Client: The site I want to bind on an SMI1/KNR4 family protein from the Yersinia pseudotuberculosis complex mixes acidic side chains with hydrophobic ones, many of them on loops. How does a 71-residue minibinder cover the greasy parts while giving the charges partners or leaving them in water?

The target is: MRNIVDDLSRVGKILGYMIHPKFTGHVEQHDFGRGIGAVQPDFGDQYLEFVSLMDGFIIDGYSVYGLSNYDEVHNELFEYNDEQTNILREAPELVVDEINYLIFIGSTGTDSFVYDVRTHKWEVRDRIAIDEAYESFDSLVEFLAAQLARIKADNDL

The starting binder is: SKRIERALRLFRKELPKLKIQIKKYERRVEEVAEKYPGNVEAVLKAIEYFLKLMEEYVENMIDKIKAKLRR

Predicted complex (target, then binder):
């Protein structure tokens, strides 16, 4: 985890992005409001390790949510997932069963970054279809490494 | 300037992707209309939802362009 975060920080600085500090606040139990449940130890252990080193990021259109609010842009994990839950509750016609098991952890312009509580996979899914996973990773470290590699390739780094 | 040239190259690269996204949104709205025939409210909710996703896409693209203009 540390090595990937250090590389993300280095690349983000080269590209002119603000690097978020480590998260030092208190984390309350949260169920994400879609029947996911409050206890997701595989998600929690990996995600909390990440935010303890870097509280989310936005680099070159790649966004991973943190636990604090930075600048005028809201990229807070629980707030985003609560907003998604509220929208889908008001429009149940749009609900695909898969959404009920996905923790939204970030996005690009075209894709959603999610954790699937059924498979314990960290995934890149189509933002619109959402039921189609383009990639699945066994760990958050592998997921972040893949996104960093794309950021580097997109910028000839 | 080099900043403007980088921003224009990014914008030209993103436009074809935007067109693809619009077609995906159209298809998803059509799927809702097919699943719920005659339900105008379901189609309007689908349109509203997918327009919100498009707004997020556009904001992401604008942020990337702004970064090129600062760098």
């Amino acid at each position: 985890m540390r090595n990937i975060v250090d590389d993300l920080s280095r690349v983000g600085k080269i590209l002119g992005y603000m690097i978020h500090p480590k998260f030092t606040g208190h984390v309350e139990q949260h169920d994400f409001g879609r029947g996911i449940g409050a206890v997701q130890p595989d998600f929690g252990d990996q995600y909390l390790e990440f935010v303890s080193l870097m509280d989310g990021f936005i680099i070159d259109g790649y966004s991973v949510y943190g636990l604090s609010n930075y600048d005028e842009v809201h990229n807070e994990l629980f707030e985003y997932n609560d907003e998604q839950t509220n929208i889908l509750r008001e429009a149940p016609e749009l609900v695909v069963d898969e959404i009920n098991y996905l923790i939204f952890i970030g996005s690009t312009g075209t894709d959603s970054f999610v954790y699937d509580v059924r498979t314990h996979k960290w995934e890149v899914r189509d933002r619109i279809a959402i039921d189609e996973a383009y990639e699945s990773f066994d760990s958050l470290v592998e997921f972040l490494a893949a996104q960093l590699a794309r950021i580097k390739a997109d910028n000839d780094l | 300037s080099k900043r403007i040239e980088r921003a224009l190259r990014l914008f030209r690269k993103e436009l074809p992707k935007l067109k693809i996204q619009i077609k995906k949104y159209e298809r998803r709205v059509e799927e809702v209309a097919e699943k719920y025939p005659g339900n105008v409210e379901a189609v309007l909710k689908a349109i509203e939802y997918f327009l919100k996703l498009m707004e997020e896409y556009v904001e992401n693209m604008i942020d990337k362009i702004k970064a090129k203009l600062r760098r």

Consultant: We can compare variants one mutation at a time, each against its parent, meaning the best design up to that point. All the structures and effects here are computed predictions of the interface, with nothing measured.

Client: In the binder's first helix, Gln21 rests against the target's Thr110. Does the Gln21Tyr variant outperform the parent at binding?

Consultant: No, they are predicted to perform alike. The tyrosine keeps the contact with Thr110, hydrogen bonds to its backbone and also reaches the target's Ile128. The added contacts bring no clear benefit, so Gln21 stays.

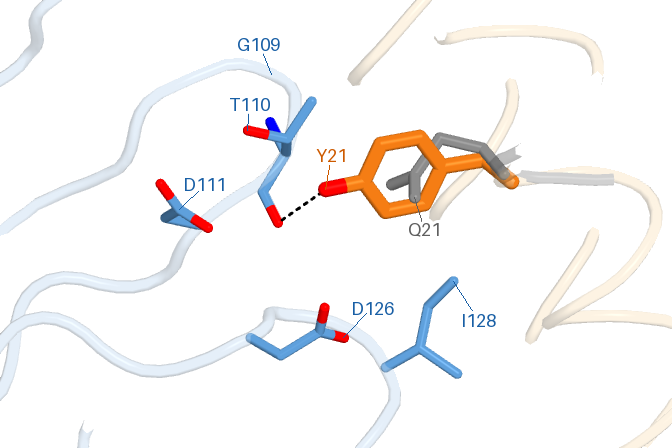
Gln21Tyr, with the old side chain in gray, the new one in orange, and target residues including Thr110 and Ile128 in blue. Throughout, dashed lines are the polar contacts of just the one model drawn; the text follows the consensus of the predictions, so the two can differ.

Client: Further along that helix, Arg28 touches the target's Ile128. What happens to binding if we go with Arg28Lys?

Consultant: Predicted binding is roughly unchanged. Lysine touches Ile128 too, and one long, positive side chain can probably stand in for the other. The parent keeps its arginine.

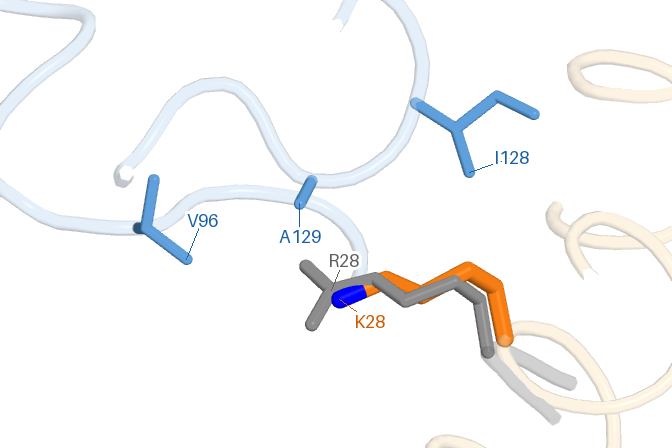
Arg28Lys beside the target's Val96, Ile128 and Ala129.

Client: The binder's Tyr25 also lies against Ile128. Would Tyr25Ala likely compromise the hold on the target?

Consultant: Unlikely; the hold is predicted to tighten, and this variant becomes the parent. Alanine only grazes Ile128, and the binder's Arg28 loses touch with it. Elsewhere on the first helix, however, Lys17 now meets the target's Thr110, Gln21 reaches Ile128, and Lys24 hydrogen bonds to the target's Tyr134. The bulky ring may have kept the helix from settling against these residues.

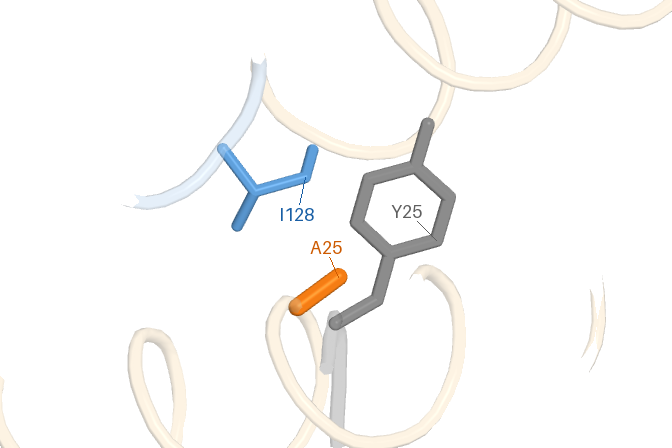
Tyr25Ala beside the target's Ile128.

Client: In the binder's second helix, Ala42 contacts the target's Glu93. Tell me if Ala42His compromises binding.

Consultant: No, predicted binding is intact, though no better, so Ala42 stays. Histidine finds no consistent partner on the target, which suggests that the alanine's contact contributes little.

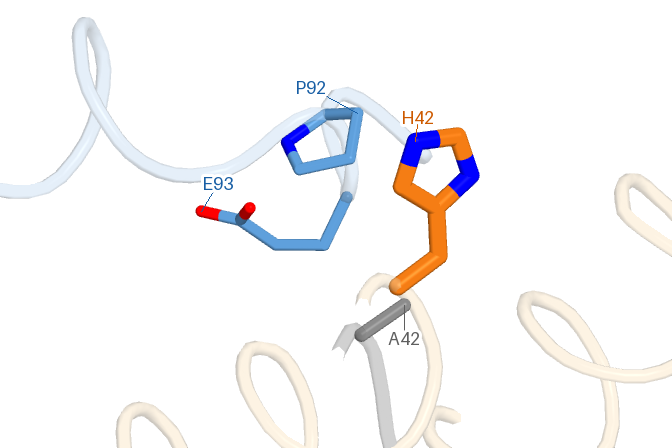
Ala42His with the target's Pro92 and Glu93.

Client: Lys64, late in the same helix, lies against the target's loop residues Asp60 and Gly61. Does Lys64Arg outperform the parent?

Consultant: Yes, it is predicted to bind better, and it is carried forward. Arginine keeps those contacts, hydrogen bonds to the backbone of Asp60, and forms salt bridges with the target's Asp60 and Asp154. Its broad guanidinium group can donate hydrogen bonds in several directions, which probably suits this cluster of acceptors. The binder's Arg9 and Lys13 also gain salt bridges, to the target's Asp156 and Asp154 respectively, while its Leu53 loses contact with the target's Arg127.

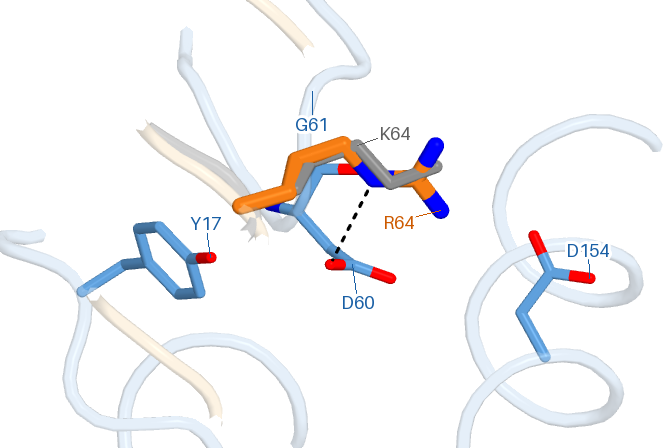
Lys64Arg among the target's Tyr17, Asp60, Gly61 and Asp154.

Client: Tyr57, in the binder's second helix, covers the target's Gly109 and Thr110. What happens if we go with Tyr57Phe?

Consultant: Nothing really; modelled binding is about the same, and Tyr57 remains. Phenylalanine covers the same loop residues, so the hydroxyl appears dispensable.

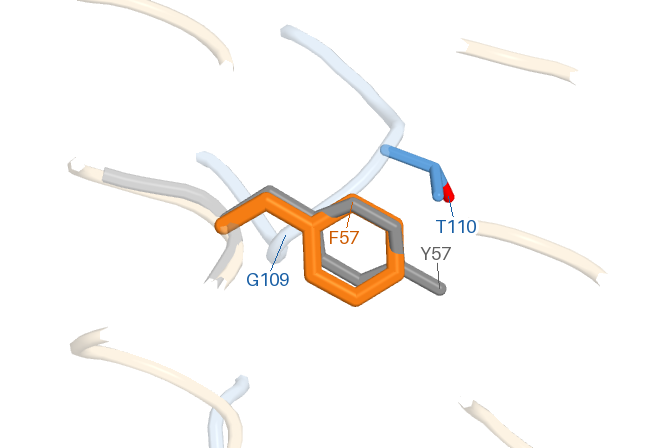
Tyr57Phe next to the target's Gly109 and Thr110.

Client: Near the end of that helix, Ala67 just brushes the target's Tyr17. Would Ala67Phe likely loosen the hold?

Consultant: Unlikely; the predicted hold stays the same. Phenylalanine makes fuller contact with Tyr17, but perhaps that spot is too peripheral to matter. Ala67 is retained.

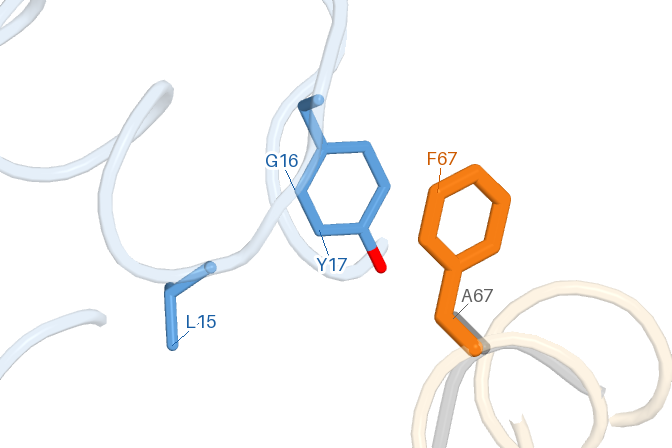
Ala67Phe with the target's Leu15, Gly16 and Tyr17.

Client: Its neighbor Lys68 forms a salt bridge with the target's Asp60 and a hydrogen bond with Asn155. Tell me if Lys68Arg compromises binding.

Consultant: It doesn't; it strengthens predicted binding, so Arg68 joins Ala25 and Arg64 in the parent. Arginine preserves the lysine's interactions and adds a hydrogen bond to the backbone of the target's Asp154. The binder's Arg71 also gains one to Asn155. The charge is unchanged, so the benefit likely comes from arginine's longer reach and extra hydrogen bond donors.

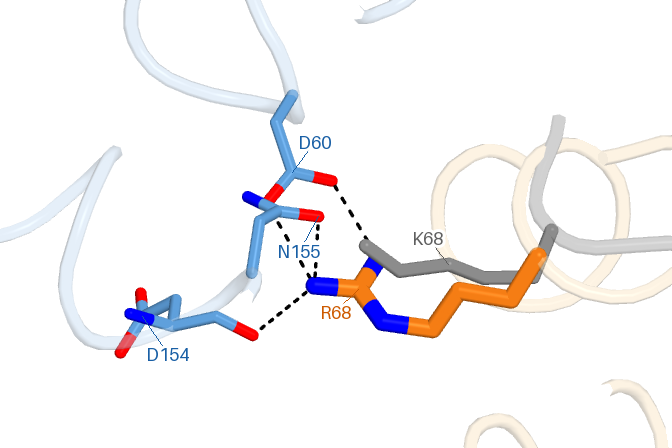
Lys68Arg among the target's Asp60, Asp154 and Asn155.

Client: Phe50, in the binder's second helix, sits against the target's Ile128. Does Phe50Tyr outperform the parent?

Consultant: No, the two are expected to bind alike, and Phe50 stays. Tyrosine still meets Ile128, so either ring seems to serve. The binder's Ala25 loses contact with Ile128, and its Lys45 with the target's Ala91, at no evident cost.

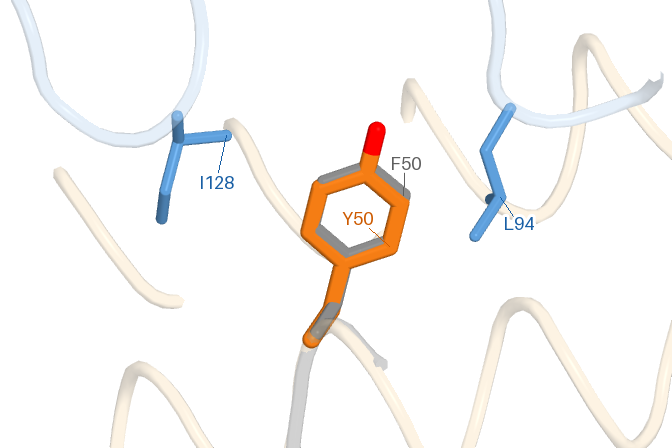
Phe50Tyr with the target's Leu94 and Ile128.

Client: Arg12, in the binder's first helix, has no lasting contact with the target. What happens with Arg12Lys?

Consultant: Computed binding is roughly unchanged. Lysine has no regular partner either, and a swap that preserves charge away from the interface presumably alters little. The parent stands.

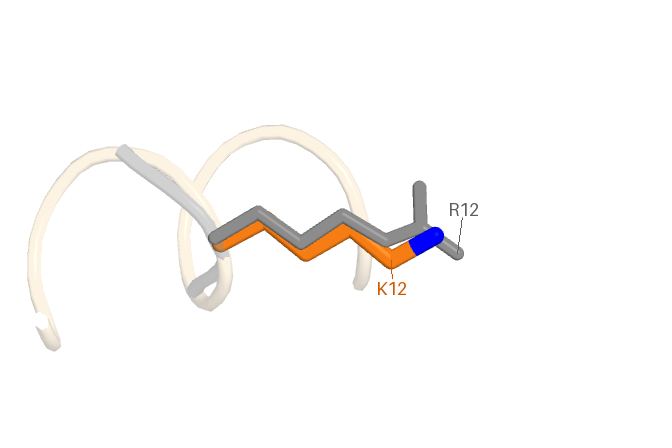
Arg12Lys on the binder, with no target residue close enough to be drawn.

Client: In the current parent, Arg28 touches the target's Ala129 and forms a salt bridge with Asp131. Would Arg28Lys likely compromise the hold in this setting?

Consultant: Unlikely; the modelled hold is again much the same. Lysine maintains both interactions, although the binder's Lys17 slips off the target's Thr110. Either positive residue seems adequate here, and Arg28 remains.

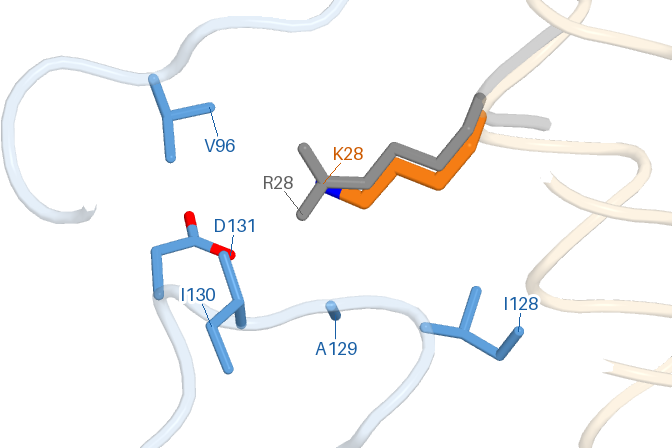
Arg28Lys with target residues including Ile128, Ala129 and Asp131.

Client: The binder's Ala25 now rests against the target's Ile128. Tell me if Ala25Leu compromises binding.

Consultant: No, binding is predicted to be intact, with no gain to displace Ala25. Despite its size, leucine only skims Ile128, and the contact between the binder's Lys17 and the target's Thr110 is lost. The earlier trouble with tyrosine may therefore lie in its large, rigid ring, since moderate bulk is tolerated.

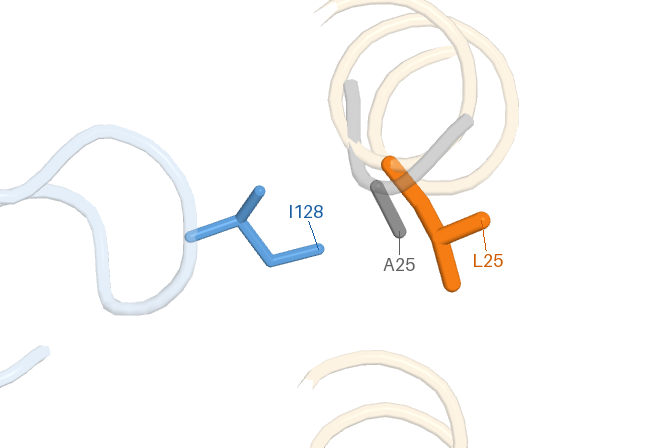
Ala25Leu beside the target's Ile128.

Client: Ala46, in the binder's second helix, makes glancing contact with the target's Leu94. Does Ala46Leu outperform the parent?

Consultant: No, it is predicted to underperform, so Ala46 stays. Leucine does engage Leu94, but the binder's Tyr49 loses that same partner. The binder's Lys45 and Arg28 also come away from the target's Ala91 and Ala129, respectively. The larger side chain probably acts as a wedge, making its own contact at the expense of others.

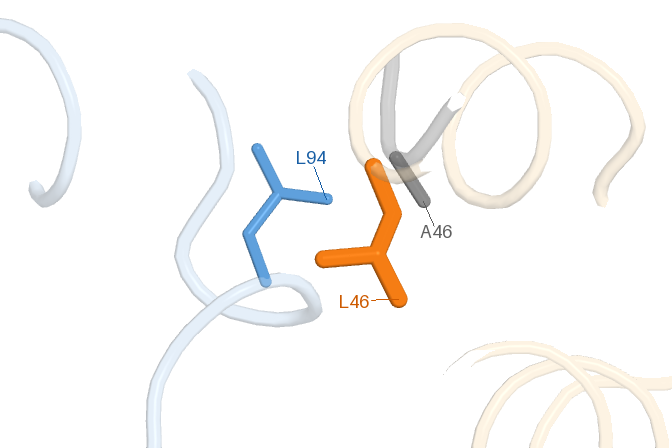
Ala46Leu beside the target's Leu94.

Client: Back at the binder's Tyr57, over the target's Gly109 and Thr110, what happens if we go with Tyr57Thr?

Consultant: Predicted binding hardly moves. Threonine touches Gly109 and hydrogen bonds to its backbone and to the target's Arg127, while Thr110 loses contact with both this position and the binder's Lys17. The polar interactions may compensate for the missing ring. The parent keeps Tyr57.

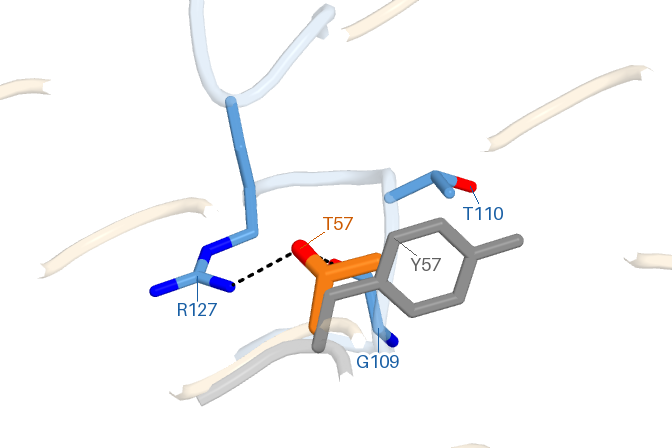
Tyr57Thr with the target's Gly109, Thr110 and Arg127.

Client: The binder's Gln21 now contacts both Thr110 and Ile128 on the target. Would Gln21Tyr likely compromise this parent's hold?

Consultant: Yes, the predicted hold weakens, and Gln21 is kept. Tyrosine retains those partners and adds the target's Arg127, but the binder's Ala25 and Met54 both lose Ile128. The same mutation is neutral in the starting design, so the ring may be harder to accommodate once the binder sits differently against this loop. A mutation's effect can depend on its parent.

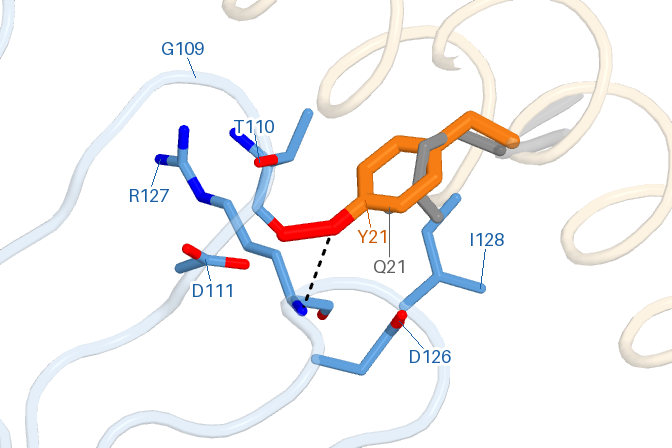
Gln21Tyr with target residues including Thr110, Arg127 and Ile128.

Client: The binder's Arg64 touches the target's Gly61, hydrogen bonds to the Asp60 backbone, and forms salt bridges with Asp60 and Asp154. Tell me if Arg64His compromises binding.

Consultant: Yes, predicted binding is compromised, so Arg64 stays. Histidine still touches Asp60 and Gly61 and hydrogen bonds to Asp60, but the salt bridges disappear, as do those from the binder's Arg9 and Lys13. New contacts from the binder's Glu56 and Tyr57, to the target's Tyr80 and Arg127 respectively, do not make up for it. Histidine is probably too short and too seldom charged to link the aspartates.

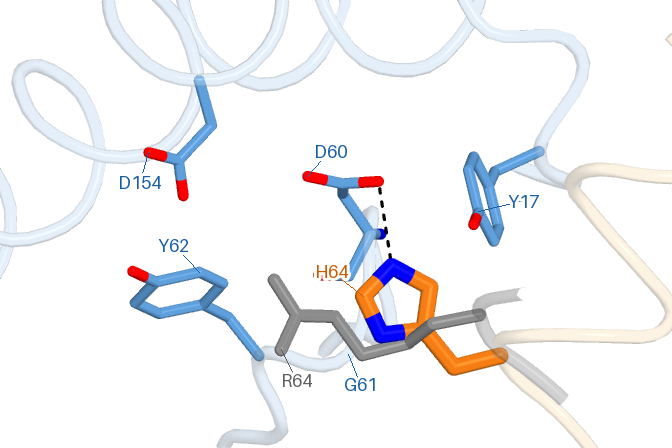
Arg64His with target residues including Asp60, Gly61 and Asp154.

Client: The binder's Arg68 pairs with the target's Asp60 and hydrogen bonds to Asn155 and the Asp154 backbone. Does Arg68His outperform the parent?

Consultant: No, it is predicted to bind far worse, and Arg68 is kept. Histidine scarcely reaches Asp60 or Asn155. The binder's Arg64 also loses its salt bridge to Asp154, and its Lys24 the one to the target's Glu132. A long, positive side chain here likely supports interactions well beyond its own.

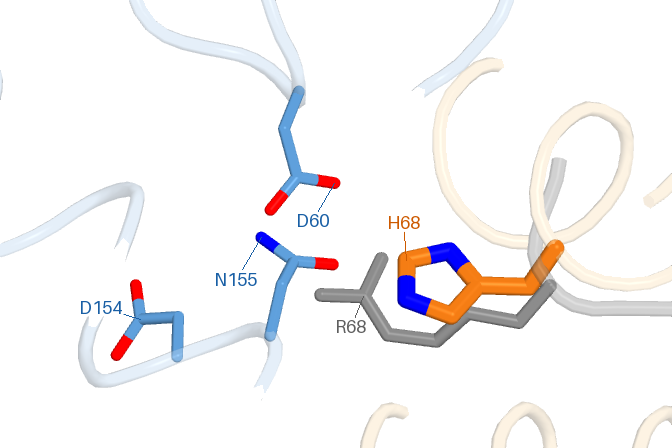
Arg68His with the target's Asp60, Asp154 and Asn155.

Client: Which design comes out best overall?

Consultant: The one carrying Tyr25Ala, Lys64Arg and Lys68Arg. It is predicted to bind far better than the start, and its interface is modelled with confidence.

Its sequence is: SKRIERALRLFRKELPKLKIQIKKAERRVEEVAEKYPGNVEAVLKAIEYFLKLMEEYVENMIDRIKARLRR

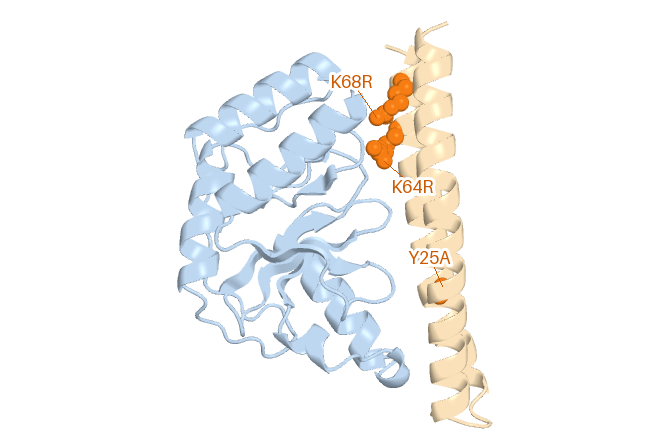
The whole final complex, with the target in pale blue, the binder in pale orange, and the side chains that differ from the start as orange spheres.

Client: So what does this target want from a binder?

Consultant: The predictions favor arginine at binder positions 64 and 68, facing the target's Asp60, Asp154 and Asn155. At both it ranks above lysine and histidine, which suggests that reach and hydrogen bonding matter along with charge. At position 28, either arginine or lysine will do.

Around the target's Ile128, the modelled interface draws on the binder's Gln21, Lys24, Ala25, Phe50, Leu53 and Met54. There the predictions favor alanine or leucine at 25 and glutamine at 21, and accept phenylalanine or tyrosine at 50. Position 57 takes an aromatic ring or a threonine. Near the target's Leu94, a small residue at 46 appears to leave room for the binder's Tyr49.

The choices to avoid are histidine at 64 and especially 68, tyrosine at 21 or 25, and leucine at 46. Against these hydrophobic patches, the predictions favor side chains that let their neighbors reach the target too.